# Fitting an antibody to a helix-turn-helix regulator

The site on this Clostridium helix-turn-helix transcriptional regulator is mostly polar. Its helices and loops present lysines, arginines, amides and hydroxyls, with little hydrophobic surface between them. These groups are comfortable in water, so a binder must compensate them for the water it displaces.

Target sequence: MVEFEYMIERGIHMTSVLGENIKKIRLERNFTIQQLSELANVGKATISQIENGNRRSLRSETVEKIACALNVTTDDLFSSKTDKEYIVSDLLETIDFILQDDEIAIDNIALNQNEKAQFRFAVELAIATIRNNRK

Starting antibody Fv: VH: QVQLVQSGAEVKKPGASVKVSCKGSGYTFTDYFIHWVRQAPGQRLEWIGEIDFQSGGTKYNQKFKGRVTLTVDISASTAYMELSSLRSEDTAVYYCARQPVGDPSENGWIWGQGTLVTVSS VL: DVVMTQSPLSLPVTPGEPASISCRSSQSLLESSLYDELNWYLQKPGQSPQLLIYGVDLRDQGVPDRFSGSGSGTDFTLKISRVEAEDVGVYYCMQEGLDSSTFGQGTKVEIK

Every structure and binding effect here comes from prediction, not measurement. Numbering is sequential along each chain rather than by an antibody scheme. Binder residues are labelled heavy or light, and all others belong to the target. Each design adds swaps to the incumbent, the best design so far.

## Design 1: heavy F33E + light L98F

Heavy Phe33 rests against target Gln34 and Lys44, while light Leu98 grazes Ser37 and Asn41. In prediction, the pair seems to hurt binding, and the start remains the incumbent. No reliable pose emerges. Losing the ring's packing may be responsible, as may the added bulk at light 98.

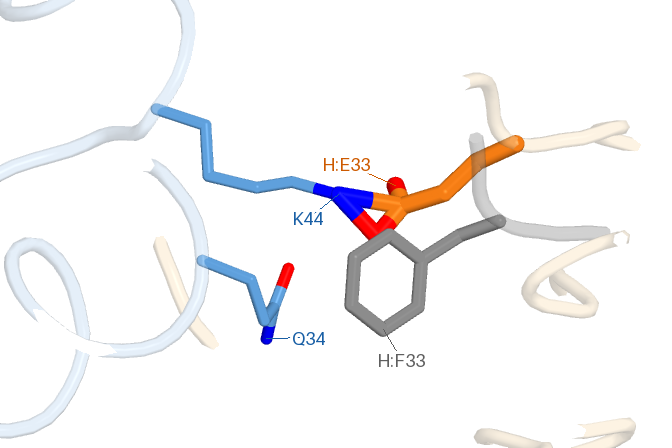
Heavy F33E beside target Gln34 and Lys44, with the old side chain gray, the new one orange and target residues blue. Dashes in these pictures mark polar contacts in a single prediction; the text counts only contacts that most of the models share.

## Design 2: heavy F33L + light Y54F

Heavy Phe33 covers Gln34 and Lys44, and light Tyr54, a framework residue, lies against Qln49's side of the site, touching Gln49. The predicted consequence is that binding worsens, so neither swap is kept. The new contacts are uncertain. Both swaps remove something, an aromatic face or a hydroxyl, and either loss could matter.

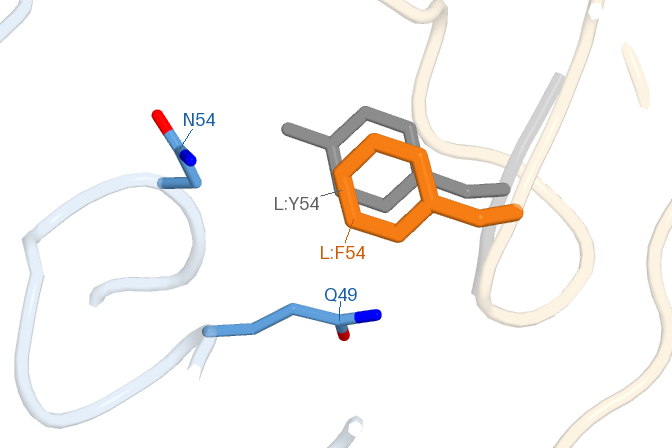
Light Y54F laid onto the incumbent's pose, near target Gln49 and Asn54.

## Design 3: heavy P104S + heavy N107D

In CDR-H3, heavy Pro104 brushes Asn52, and heavy Asn107 brushes Asn52 and Asn54. Computationally, this binder compares unfavorably with the incumbent and is dropped. Without a dependable pose, a looser loop or an unpartnered charge is only a possible cause.

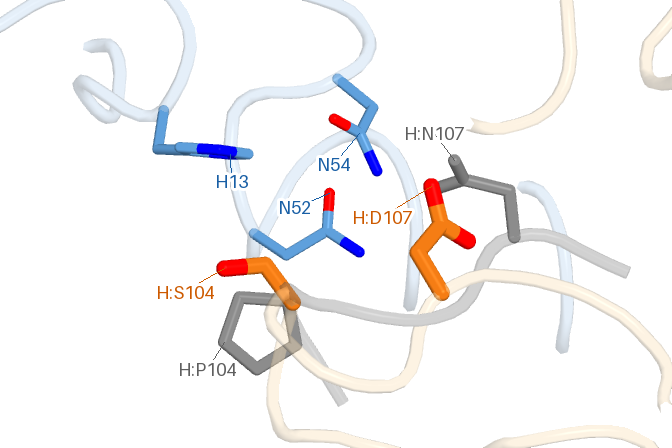
Heavy P104S + N107D laid onto the incumbent's pose, with target His13, Asn52 and Asn54.

## Design 4: heavy D31E + heavy P104S

Heavy Asp31 just reaches Ile33, as heavy Pro104 does Asn52. Predicted target engagement improves, and this design becomes the incumbent.

Heavy Ser104 makes a backbone hydrogen bond to Asn52, while heavy Glu31 only skims Thr32 and Ile33. The pose shifts: heavy Asn107 engages Gln49 and Asn54, and light Ser33 bonds to Lys65, although some light-chain contacts with Val42, Ala45 and Arg55 disappear. Since Design 3 shares heavy P104S, its setback probably involves heavy N107D, but neither swap here can take sole credit.

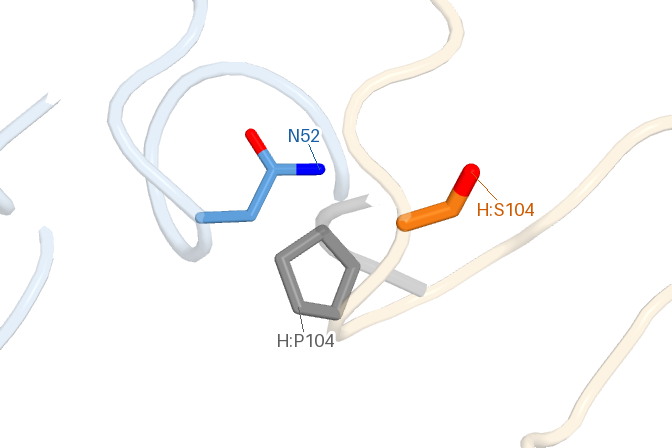
Heavy P104S beside target Asn52.

## Design 5: heavy S105T + light E31G

Heavy Ser105 bonds through its backbone to Asn54, and light Glu31 has no lasting target contact. The pair seems binding-neutral in prediction, so the incumbent stays. Heavy Thr105 keeps the bond, as backbone interactions often survive a side-chain change. Light Gly31 adds a backbone bond to Lys65 and light Leu58 meets Arg55, with no evident net benefit.

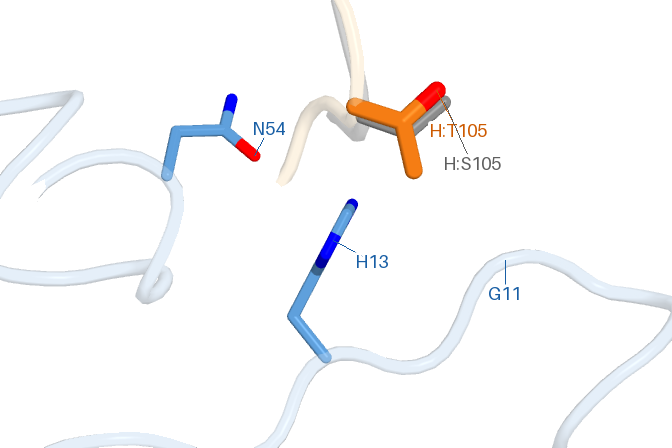
Heavy S105T with target Gly11, His13 and Asn54.

## Design 6: heavy F33W + heavy K59Q

Heavy Phe33 lies on Gln34 and Lys44, and heavy Lys59 forms a salt bridge with target Glu38. The swaps are predicted to destabilize the complex and are set aside. Heavy Trp33 retains both packing partners, but heavy Gln59 loses touch with the target. The missing bridge is a plausible cause, though the larger ring may contribute, and light-chain contacts also rearrange.

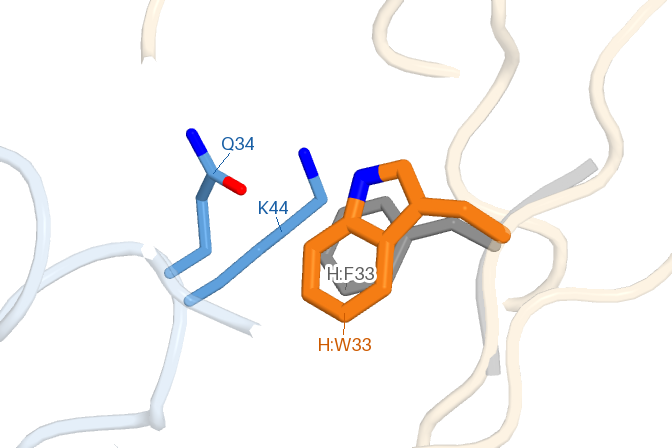
Heavy F33W beside target Gln34 and Lys44.

## Design 7: heavy G102L + light L98I

Heavy Gly102 makes a backbone hydrogen bond to Ser48, and light Leu98 sits against Asn41 and Val42. Modelled binding worsens, leaving the incumbent in place. The pose is unresolved. Glycine may allow a close approach that a side chain obstructs, or isoleucine's earlier branching may fit poorly.

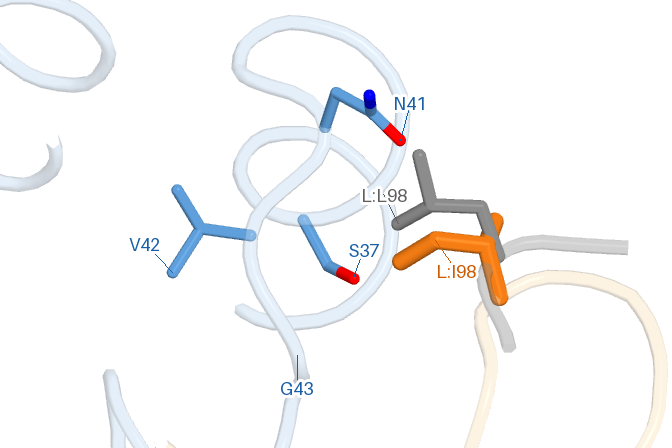
Light L98I with target Ser37, Asn41, Val42 and Gly43.

## Design 8: heavy S105E + light E37F

The heavy Ser105 backbone bonds to Asn54. Light Glu37 contacts Gly43 and hydrogen-bonds to the backbone and side chain of Thr46. Computationally, this binder compares very unfavorably with the incumbent, which stays. No trustworthy pose is available, but a phenyl ring cannot replace a carboxylate's hydrogen bonds, making light E37F the likelier cause.

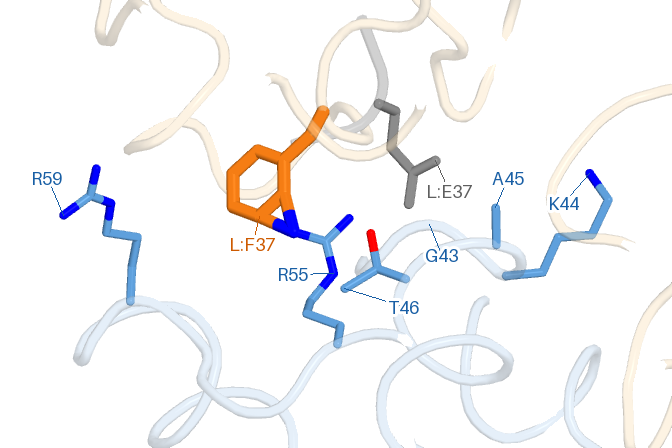
Light E37F among target Gly43, Lys44, Ala45, Thr46, Arg55 and Arg59.

## Design 9: heavy E31R + light S32R

Heavy Glu31 lightly touches Thr32 and Ile33, and light Ser32 grazes Lys65. Predicted engagement falls sharply, and both swaps are discarded. The contacts cannot be assigned. Added positive charge facing a site rich in lysine and arginine may well cause repulsion, even from marginal positions.

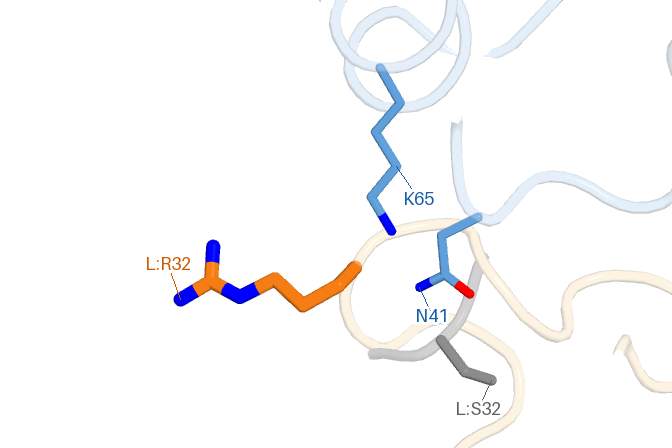
Light S32R laid onto the incumbent's pose, near target Asn41 and Lys65.

## Design 10: heavy E50N + light E37Q

Heavy Glu50 forms a salt bridge with Lys44, while light Glu37 engages Gly43 and Thr46. The computed outcome is a strongly destabilized complex, so the incumbent stands. No pose is convincing. Amides can still hydrogen-bond, which suggests that the negative charge itself matters at one or both positions.

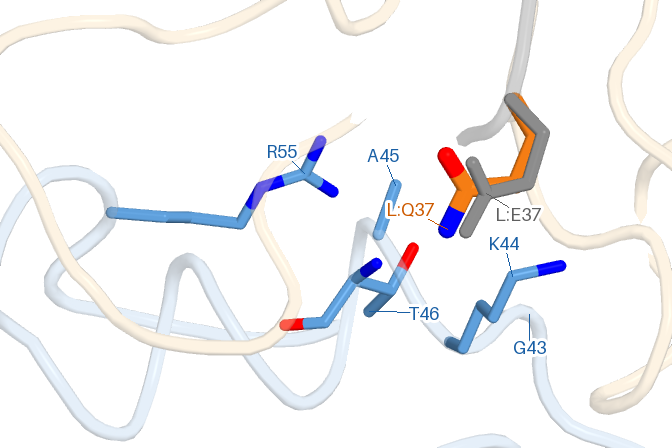
Light E37Q laid onto the incumbent's pose, near target Gly43, Thr46 and Arg55.

## Design 11: heavy P100D + light Y35E

Heavy Pro100 skims Ser48, and light Tyr35 leans on Arg59. In prediction, the pair seems to help binding greatly, giving a new incumbent.

Light Glu35 forms a salt bridge with Arg55, hydrogen-bonds to Thr62 and the Arg59 backbone, and fits against Thr46, Leu58, Arg59 and Thr62. Heavy Asp100 still hardly reaches Ser48. As the pose shifts, heavy Glu31 settles onto Thr32 and Ile33, while heavy Lys59 loses its bridge and heavy Asn107 releases Gln49 and Asn54. The contacts point to a carboxylate suiting this basic patch, although the swaps are not tested separately.

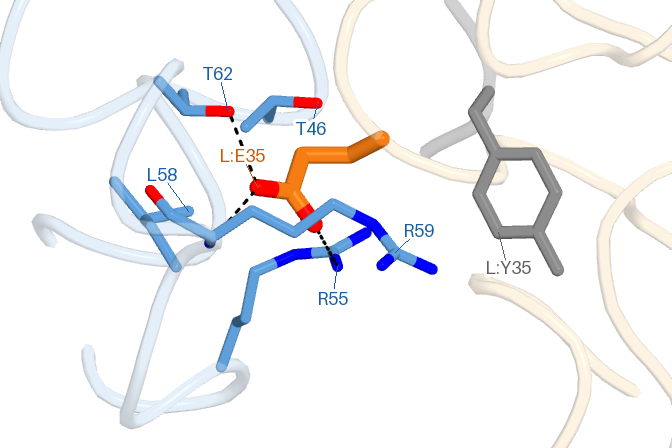
Light Y35E with target Thr46, Arg55, Leu58, Arg59 and Thr62.

## Design 12: heavy F33Y + heavy G102D

Heavy Phe33 contacts Gln34 and Lys44, and the heavy Gly102 backbone bonds to Ser48. Predicted binding worsens severely, and neither swap carries forward.

Heavy Tyr33 keeps the packing and adds a hydrogen bond to Gln34, and light Asp36 gains a bridge to Arg55. However, heavy Asp102 loses the Ser48 bond, and heavy Glu31 lets go of Thr32 and Ile33. An unpartnered charge near hydrophobic Ile33 may cost more than the new bonds repay.

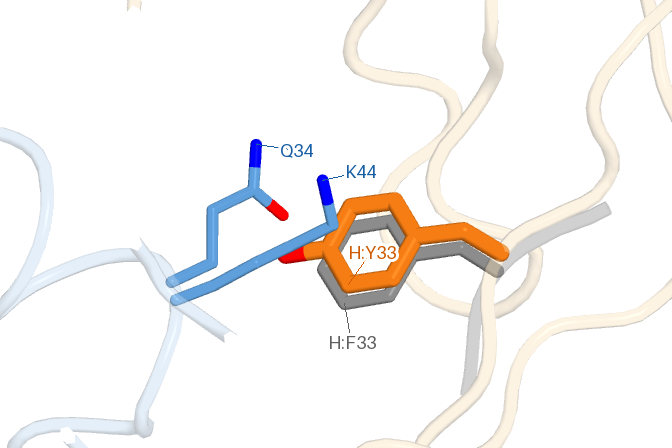
Heavy F33Y beside target Gln34 and Lys44.

## Design 13: heavy V101L + light L34G

Heavy Val101 rests on Ile33 and Ser48, and light Leu34 on Glu61, Thr62 and Lys65. Computationally, this binder compares favorably with the incumbent and replaces it.

Heavy Leu101 extends the packing to Lys44 and makes backbone bonds to Ser48 and Asn52. Light Gly34 trades side-chain packing for backbone bonds to Arg59 and Thr62. Longer reach in one loop and closer approach in the other may both help.

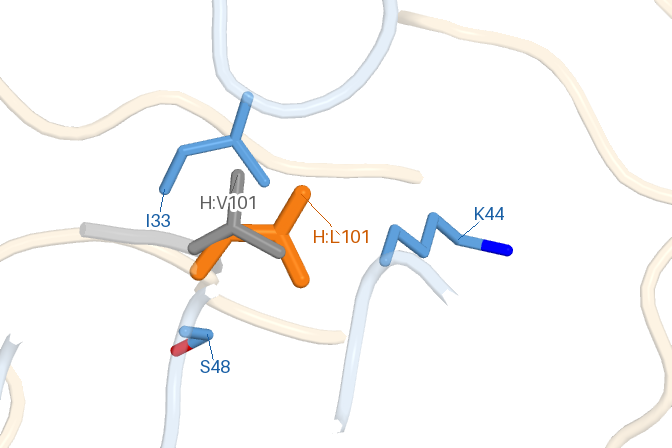
Heavy V101L with target Ile33, Lys44 and Ser48, the old binder laid onto the new pose.

## Design 14: heavy F33R + light E37R

Heavy Phe33 lies against Gln34 and Lys44. Light Glu37 now contacts Ala45, hydrogen-bonds to Thr46 and Gln49, and pairs with Arg55. The swaps are predicted to destabilize the complex greatly, so the incumbent holds. The pose is uncertain, but repulsion from Lys44 and Arg55 is a reasonable inference.

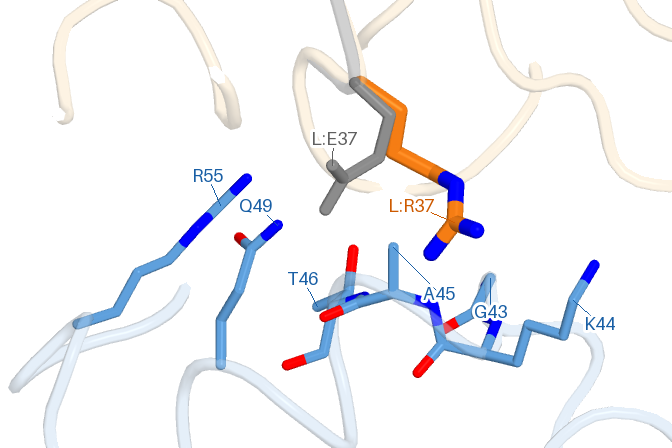
Light E37R laid onto the incumbent's pose, near target Ala45, Thr46, Gln49 and Arg55.

## What this target wants from a binder

Design 13 is the overall best, with predicted binding far better than the start's. It carries heavy D31E + P100D + V101L + P104S and light L34G + Y35E, and its interface is modelled with confidence.

Final sequence: VH: QVQLVQSGAEVKKPGASVKVSCKGSGYTFTEYFIHWVRQAPGQRLEWIGEIDFQSGGTKYNQKFKGRVTLTVDISASTAYMELSSLRSEDTAVYYCARQDLGDSSENGWIWGQGTLVTVSS VL: DVVMTQSPLSLPVTPGEPASISCRSSQSLLESSGEDELNWYLQKPGQSPQLLIYGVDLRDQGVPDRFSGSGSGTDFTLKISRVEAEDVGVYYCMQEGLDSSTFGQGTKVEIK

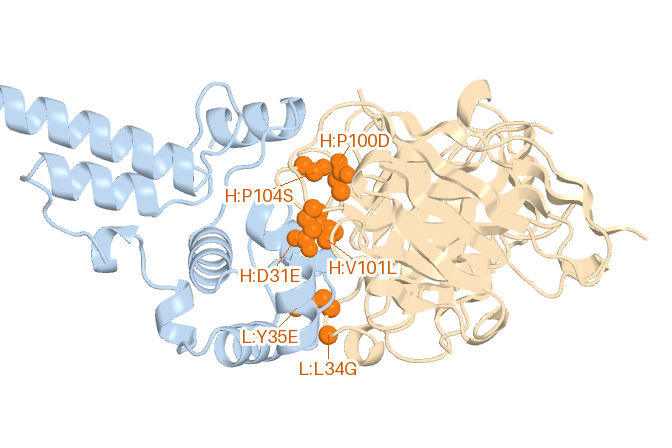
The final complex, with the target pale blue, the binder pale orange and side chains that differ from the start as orange spheres.

The predictions favor carboxylates with specific partners. Heavy Glu50 and light Glu96 pair with target Lys44. Light Glu35 and light Glu37 pair with Arg55 while bonding to nearby threonines, and heavy Glu31 bonds to the backbone of Ile33 and Gln34.

For packing, they favor phenylalanine at heavy 33, leucine at heavy 101 and light 98, and tyrosine at light 54. Glycine appears to suit light 34 and heavy 102, in loops that bond to the target through their backbones.

They disfavor adding arginines near this basic site, removing the paired acids, giving heavy 102 a side chain, or replacing heavy Phe33. Because every swap is tested alongside another, each of these single-position preferences remains an inference.